Client: Which surface of the target does this binder cover? The target is an ArsR family transcriptional regulator from Archaeoglobi, possibly just one domain of it, and the design is a 66-residue minibinder.

Target sequence: MSKWEEFSHSIDSSREYHERYHRALNNPKRREILKLLASGLSEDEIIRKLGLSRAEFDYHIQILIQGFCLERKDGRLVLTKEGNIINYL

Starting binder: SLKEDLKLFNAGQLKMILRAVEGLISTAETGAEKVSPEEYRRWKNAQEALKEQIQVEFQKWLARNN

Modelled complex:
Amino acid sequence: MSKWEEFSHSIDSSREYHERYHRALNNPKRREILKLLASGLSEDEIIRKLGLSRAEFDYHIQILIQGFCLERKDGRLVLTKEGNIINYL
Amino acid sequence: SLKEDLKLFNAGQLKMILRAVEGLISTAETGAEKVSPEEYRRWKNAQEALKEQIQVEFQKWLARNN
Repeated sequence: MSKWEEFSHSIDSSREYHERYHRALNNPKRREILKLLASGLSEDEIIRKLGLSRAEFDYHIQILIQGFCLERKDGRLVLTKEGNIINYL
Repeated sequence: SLKEDLKLFNAGQLKMILRAVEGLISTAETGAEKVSPEEYRRWKNAQEALKEQIQVEFQKWLARNN
């Protein structure tokens, strides 16, 4: 269980948790990044496919991590269970 | 499946996801997307079905933990 799940029971943490998650998903480019990661594309493949600079990509990744949709494990991006909701959006 | 994925979440997380879906629908309703009325209707119907399933799972969670 992630530490963010523990925070979801506090009123202040719950509001922050909801706002970060909604912000992460409320951008068509971030949703497309998540869908491509879920489909198994590498970071470099996504950058090329979407025509992003590395800086633009990193900016979106930071927001997705802050929004609990992604984690880095051993240097690789992994979708969280919260990020996997993208499959239904 | 959606039901299996939603079962992984506690009540607070289910409400978070529901609010995010509501926010996406609200953003689309303000005319941010340039899609046909039929494409919008299909997308909207899918999001409403998602919201309904989230509510079902939320009520199940409450029943198990109350």

Consultant: It covers a mostly helical surface formed by two stretches of the target. One carries Tyr17, His18, Tyr21, His22 and Asn26, and the other Lys81, Glu82, Ile85, Tyr88 and Leu89. The binder's first helix and the loop after it lie against the latter stretch, while its second helix spans both. All structures and binding changes here are computed predictions, unconfirmed by measurement.

Client: Take the starting binder as the parent sequence, to be replaced whenever a variant beats it. Its Arg19, in the second helix, rests against target His18, and its Leu50, in the third, against target Tyr88. Does the Arg19Val and Leu50Tyr variant bind less or more avidly?

Consultant: Far less avidly, by prediction. No reliable bound arrangement emerges, so there are no new contacts to interpret, and either mutation could be responsible.

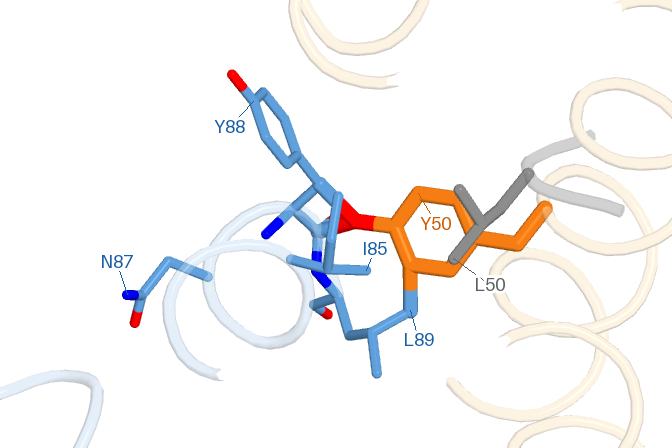
Leu50Tyr near target Tyr88 and Leu89, with the old side chain gray, the new one orange and target residues blue. Throughout, dashed lines are the polar contacts of just the one model drawn; only those that persist from model to model count as bonds in the text.

Client: The binder's loop residue Phe9 nestles against target Lys81, Glu82 and Ile85. How does Phe9Ser affect recognition?

Consultant: Predicted recognition suffers greatly, and the binder has no convincing placement. The ring probably fills space over Ile85 and the nonpolar stems of its charged neighbours, which a small, polar serine cannot do.

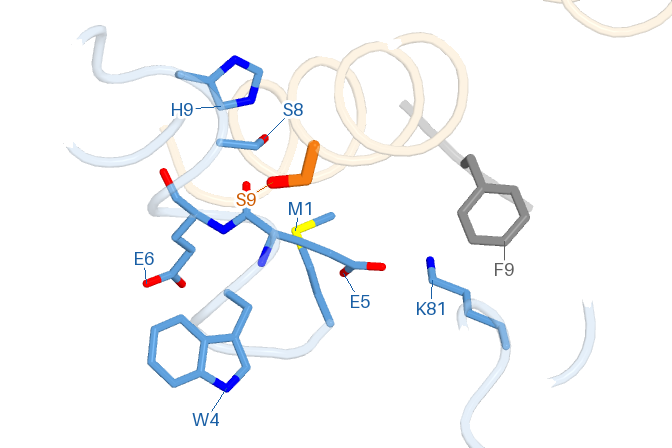
Phe9Ser laid onto the parent's pose, with target residues including Trp4, Ser8 and Lys81.

Client: Leu8, in the binder's first helix, leans on target Lys81 and makes a backbone hydrogen bond to it. Does Leu8Glu improve or worsen binding?

Consultant: Neither; it looks neutral in the model, so the parent sequence stays. Glutamate gives up the packing but keeps the backbone bond, suggesting that the leucine side chain is dispensable.

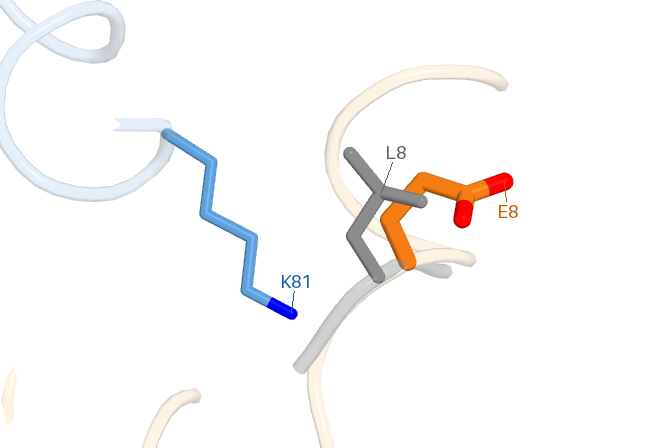
Leu8Glu beside target Lys81.

Client: Ser1, at the binder's tip, makes a backbone hydrogen bond to target Tyr88, and Leu24, in its second helix, touches target Asn26 and Leu89. Say we engineer in Ser1Val and Leu24Ser. Gain, loss or no real change?

Consultant: A large predicted loss, without a dependable complex. Removing leucine's nonpolar bulk is a plausible cause, though Ser1Val may contribute.

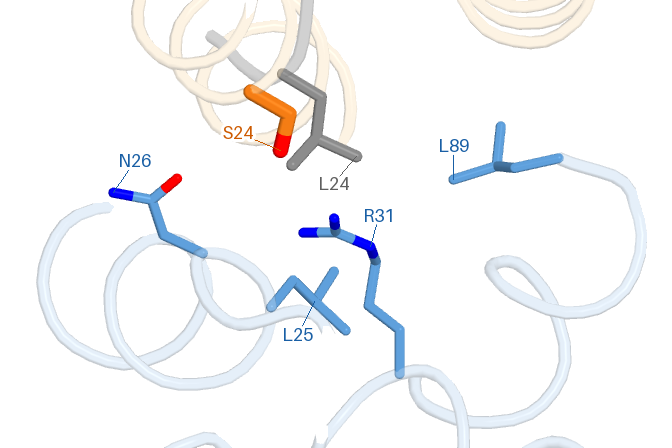
Leu24Ser among target Leu25, Asn26, Arg31 and Leu89.

Client: Binder Leu8 has its contacts with target Lys81, whereas Gln59, in the binder's third helix, has no lasting partner on the target. Does Leu8Glu with Gln59Glu strengthen binding?

Consultant: Yes, it strengthens predicted binding, and both mutations enter the parent sequence. Glu8 retains only the backbone bond to Lys81, and Glu59 makes no stable contact, so the contacts don't explain the gain. Since Leu8Glu alone looks neutral, the benefit presumably comes from Gln59Glu or the combination.

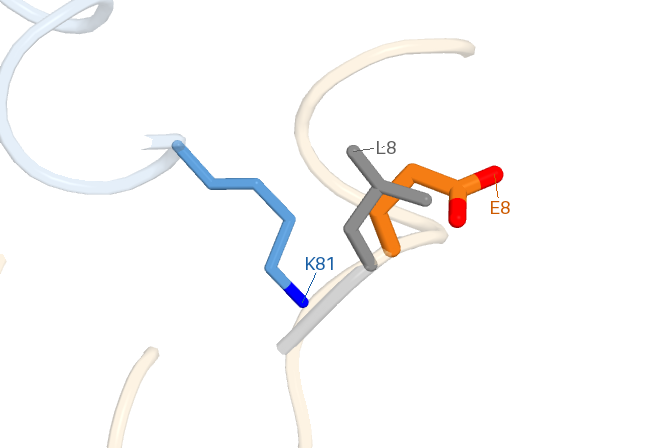
Leu8Glu, here paired with Gln59Glu, next to target Lys81.

Client: Gly23, in the binder's second helix, only grazes target His22 and Asn26. Rank Gly23Ser against the parent sequence: which binds more strongly?

Consultant: The parent is predicted to. Serine touches and hydrogen-bonds to His22, but binder Ala20 loses that histidine and binder Thr27 loses its bond to Asn26. Binder Leu24 also trades Asn26 for target Arg31. Even a small side chain here seems to disturb its neighbours by more than the new bond repays.

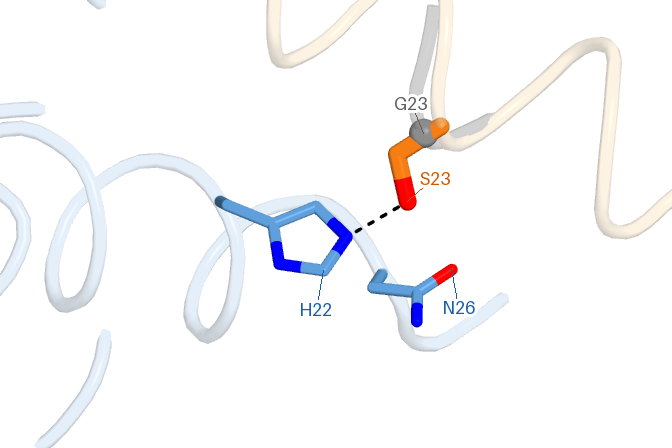
Gly23Ser with target His22 and Asn26.

Client: Leu6, in the binder's first helix, brushes target Ile85, while its Leu24 meets target Asn26 and Leu89. Does the Leu6Tyr and Leu24Lys variant bind less or more avidly?

Consultant: Less avidly, as modelled. Tyr6 settles against Ile85, but Lys24 lies against target Arg31, where the positive charges may repel. The binder shifts, reaching target Phe7 and Ile11 while losing its backbone bonds to target Tyr88 and Phe9's contact with target Glu82. Neither mutation's effect is isolated.

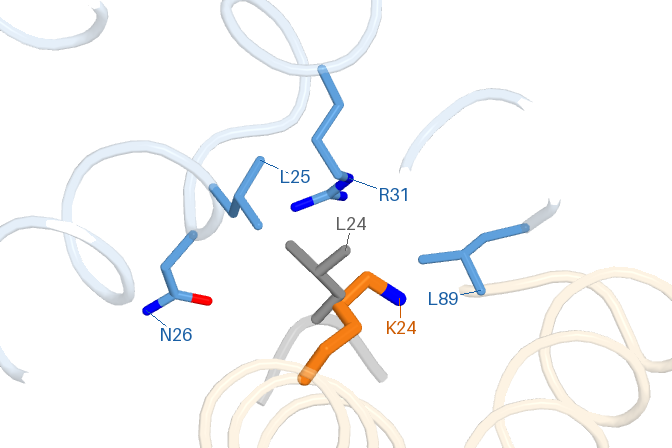
Leu24Lys near target Asn26, Arg31 and Leu89.

Client: Binder Phe9 covers target Lys81, Glu82 and Ile85, and Gln13, in the binder's second helix, hydrogen-bonds to that glutamate. What do Phe9Tyr and Gln13Met do to recognition?

Consultant: Computed recognition suffers badly, with no trustworthy pose. Methionine cannot reproduce glutamine's hydrogen bond, and tyrosine adds a hydroxyl that needs room and a partner. Either could matter.

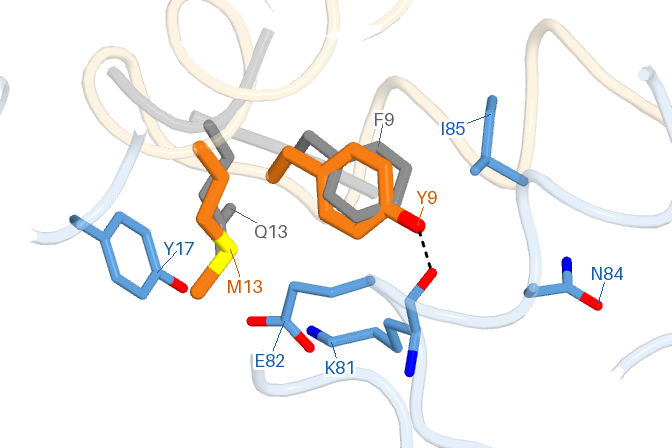
Phe9Tyr and Gln13Met around target Lys81, Glu82 and Ile85.

Client: Binder Glu8 makes a backbone bond to target Lys81, and binder Leu24 sits against target Asn26 and Leu89. Does Glu8Trp with Leu24Asn improve or worsen binding?

Consultant: It worsens predicted binding sharply, leaving the binder's placement uncertain. This fits a preference for a nonpolar residue at binder position 24, although the bulky tryptophan could also be at fault.

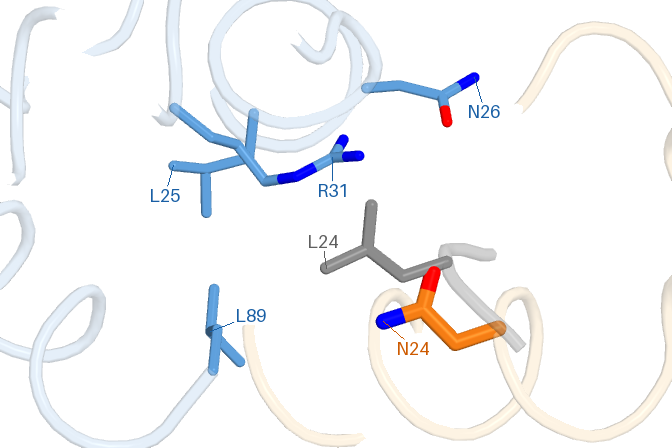
Leu24Asn laid onto the parent's pose, near target Asn26, Arg31 and Leu89.

Client: Say we combine Glu8Lys and Phe9Tyr, where both old residues contact target Lys81 and the ring also reaches target Glu82 and Ile85. Gain, loss or no real change?

Consultant: A predicted loss. Lys8 keeps the backbone bond. Tyr9 touches Lys81 and hydrogen-bonds to its backbone, but leaves Glu82 and Ile85, and binder Leu2 loses its backbone bond to target Tyr88. Poorer ring packing or the positive charge near Lys81 may outweigh the second helix's added packing against target Asn26 and Arg31.

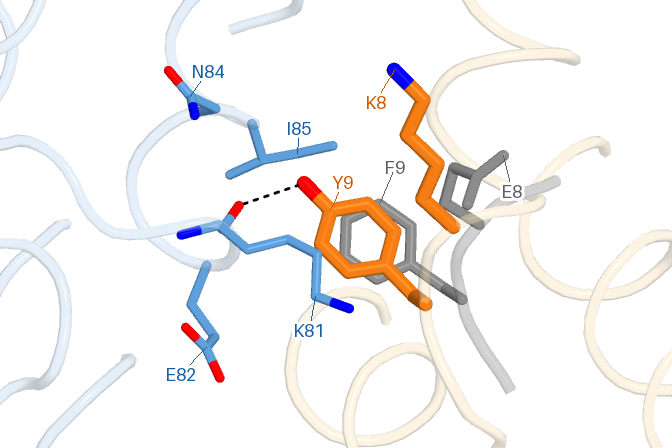
Glu8Lys and Phe9Tyr with target Lys81, Glu82 and Ile85.

Client: Binder Glu8 bonds through the backbone to target Lys81, and binder Arg19 lies on target His18. Does Glu8Thr with Arg19Ser strengthen binding?

Consultant: No, binding is expected to weaken. Thr8 preserves the backbone bond, but Ser19 has no sustained contact, and binder Ala20 loses target His22. The lost contacts point toward shortening the arginine as a cause, without excluding the threonine.

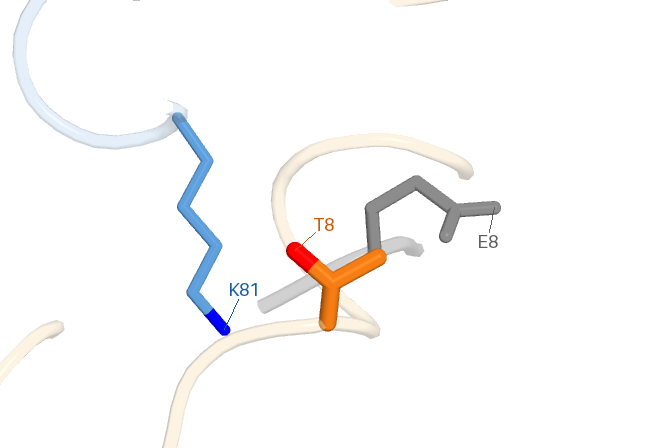
Glu8Thr beside target Lys81.

Client: Met16, in the binder's second helix, fits against target His18, Tyr21 and Glu82. Asn65, in its third, has no regular target contact. Which binds more strongly, the Met16Leu and Asn65Tyr variant or the parent sequence?

Consultant: The parent, by a wide predicted margin; the variant finds no credible pose. Branched leucine may fit poorly where flexible methionine threads between target side chains, but Asn65Tyr could share the blame.

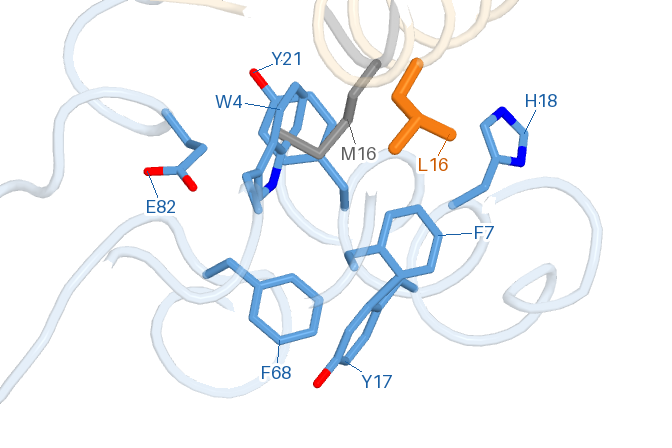
Met16Leu among target residues including His18, Tyr21, Phe68 and Glu82.

Client: In the binder's second helix, Ile17 contacts target Tyr21 and Ile85, and Arg19 contacts target His18. Does the Ile17Trp and Arg19Val variant bind less or more avidly?

Consultant: Much less avidly, the prediction says. Val19 still touches His18. Trp17 leaves Tyr21, lies against target Asn84, Ile85 and Tyr88, and hydrogen-bonds to the target backbone at Lys81 and Glu82. The binder shifts, its Glu8 losing the Lys81 bond and its Phe9 losing Glu82 and Ile85. The large ring probably displaces that loop, though the valine's share is unknown.

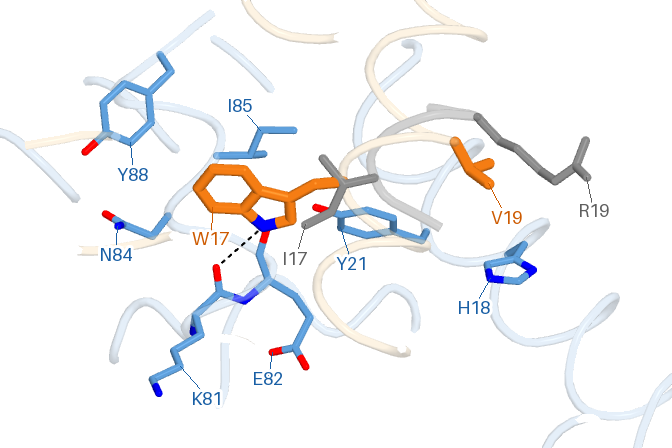
Ile17Trp and Arg19Val with target residues including His18, Tyr21, Ile85 and Tyr88.

Client: Binder Ser1 and Glu8 make backbone bonds to target Tyr88 and Lys81, respectively. Help me understand the effect of Ser1Gly with Glu8Leu on recognition.

Consultant: Recognition suffers in the model. Both bonds survive, leucine regains its packing against Lys81, and binder Arg19 gains a hydrogen bond to target His18. The contacts offer no explanation for the decline.

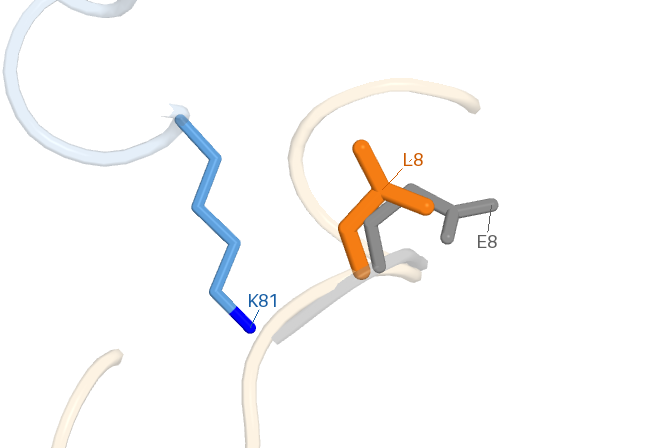
Glu8Leu next to target Lys81.

Client: Leu2, in the binder's first helix, rests on target Tyr88 and makes a backbone bond to it. Binder Leu24 touches target Asn26 and Leu89. Does Leu2Ile with Leu24Gln improve or worsen binding?

Consultant: It greatly worsens computed binding, and no reliable complex appears. Again a polar residue at position 24 accompanies a loss, but isoleucine's branching close to the backbone might also unsettle the first helix.

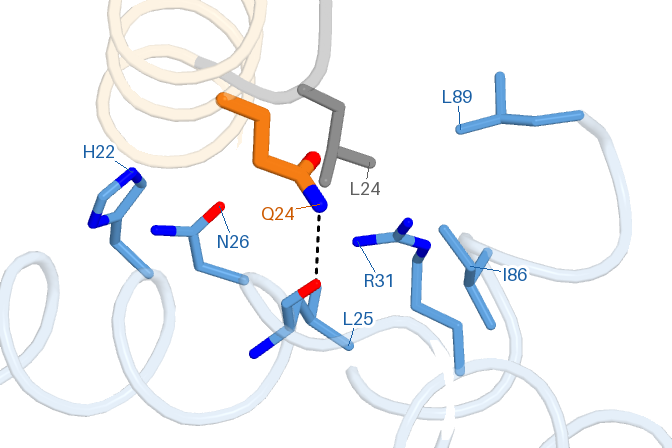
Leu24Gln near target Leu25, Asn26, Arg31 and Leu89.

Client: Say we introduce only Ser1Thr, where the serine makes its backbone bond to target Tyr88. Gain, loss or no real change?

Consultant: No real change is predicted, and the parent sequence stays. Threonine keeps the bond, as one might expect when a similar side chain is swapped in at a backbone contact.

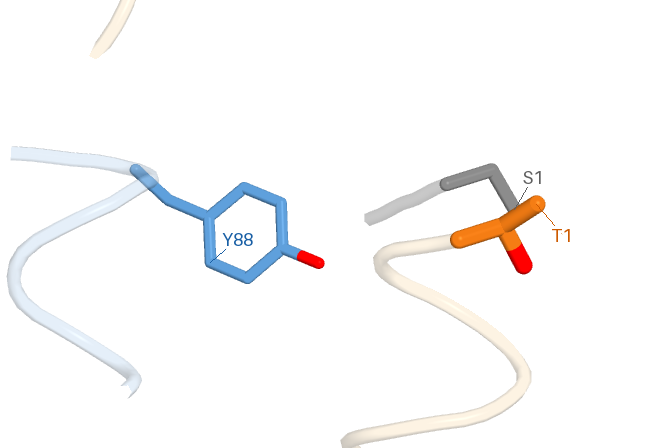
Ser1Thr beside target Tyr88.

Client: In the parent's third helix, Gln47 and Leu50 only skim target Tyr88 and Leu89. Does Gln47Arg with Leu50Lys strengthen binding?

Consultant: No, predicted binding gets far weaker, with no convincing placement. Long, positively charged side chains may be poorly tolerated beside this largely nonpolar patch, although their effects cannot be separated.

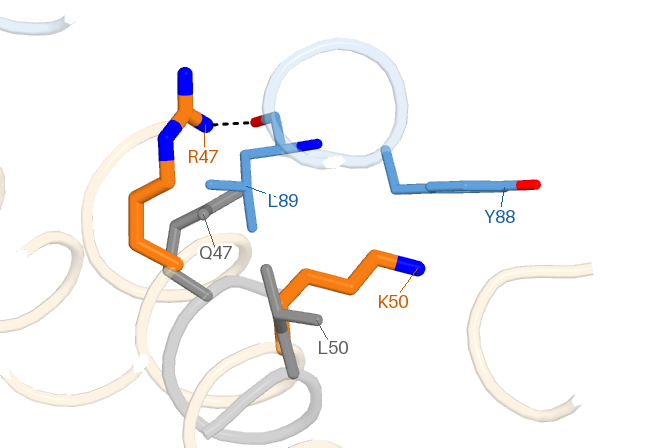
Gln47Arg and Leu50Lys near target Tyr88 and Leu89.

Client: Thr30, in the binder's second helix, makes no persistent contact with the target. Rank Thr30Ser against the parent sequence: which binds more strongly?

Consultant: The variant appears far stronger in the prediction and becomes the parent sequence. Ser30 has no stable target contact either, but the pose shifts. Binder Ala11 now meets target Phe7 and Ile11, and binder Lys15 hydrogen-bonds to target Ser8. In exchange, the binder loses Leu2's backbone bond to target Tyr88, Met16's contact with target Glu82 and Leu24's with target Leu89. The effect seems indirect: dropping a methyl group may let the binder's helices settle differently.

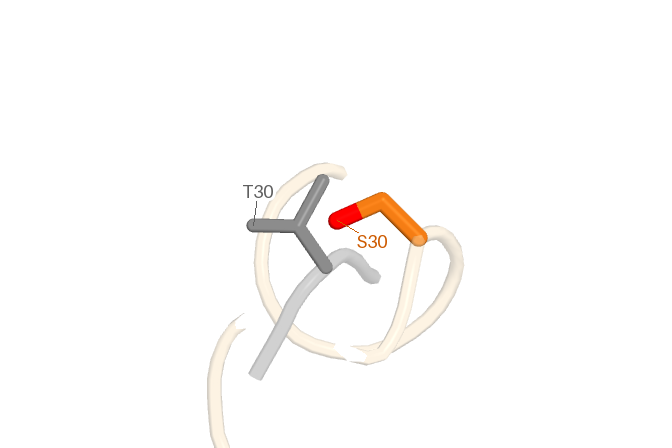
Thr30Ser with the old binder laid onto the new pose, and no target residue close enough to draw.

Client: Which design comes out best overall?

Consultant: The one carrying Leu8Glu, Thr30Ser and Gln59Glu. It is predicted to bind far better than the starting binder, with a confidently modelled interface.

Its sequence: SLKEDLKEFNAGQLKMILRAVEGLISTAESGAEKVSPEEYRRWKNAQEALKEQIQVEFEKWLARNN

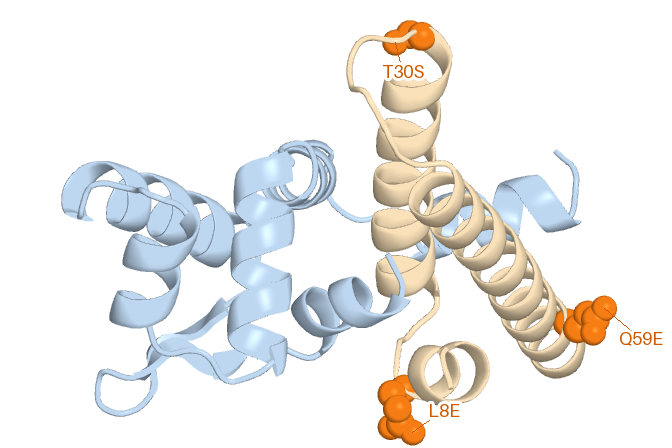
The whole final complex, with the target pale blue, the binder pale orange and the Leu8Glu, Thr30Ser and Gln59Glu side chains as orange spheres.

Client: So what does this target want from a binder?

Consultant: The predictions favor a closely fitted nonpolar centre. That means phenylalanine at binder position 9 over target Lys81, Glu82 and Ile85, with flexible Met16, moderately sized Ile17 and small Ala20 around target Tyr21. They also favor glycine at binder position 23, leucine at 24, a hydrogen-bonding side chain at 13 for target Glu82, and one at 19 that reaches target His18. Only Phe9 and Gly23 among these are supported by single mutations; the rest are inferred from paired mutations or contacts.

Around that centre, binder Ser1, Leu2 and Asp5 hold target Tyr88. In the final model, binder Lys15 and Glu33 form salt bridges with target Asp12 and Arg31, respectively, and binder Arg42 and Trp43 lie against target Leu89. The binder's nonpolar Ile54, Phe58, Trp61 and Leu62 cover the target helix bearing Lys3, Trp4 and Phe7. No variant directly probes those salt bridges or these third-helix residues.

The predictions argue against shrinking Phe9 to serine or adding serine's side chain at 23. More tentatively, they disfavor great bulk at 17, polar or positive residues at 24, and positive charges at 47 and 50. They favor preserving the existing packing over adding a hydrogen bond that disturbs it, and they leave room for gains from small changes outside the contact surface.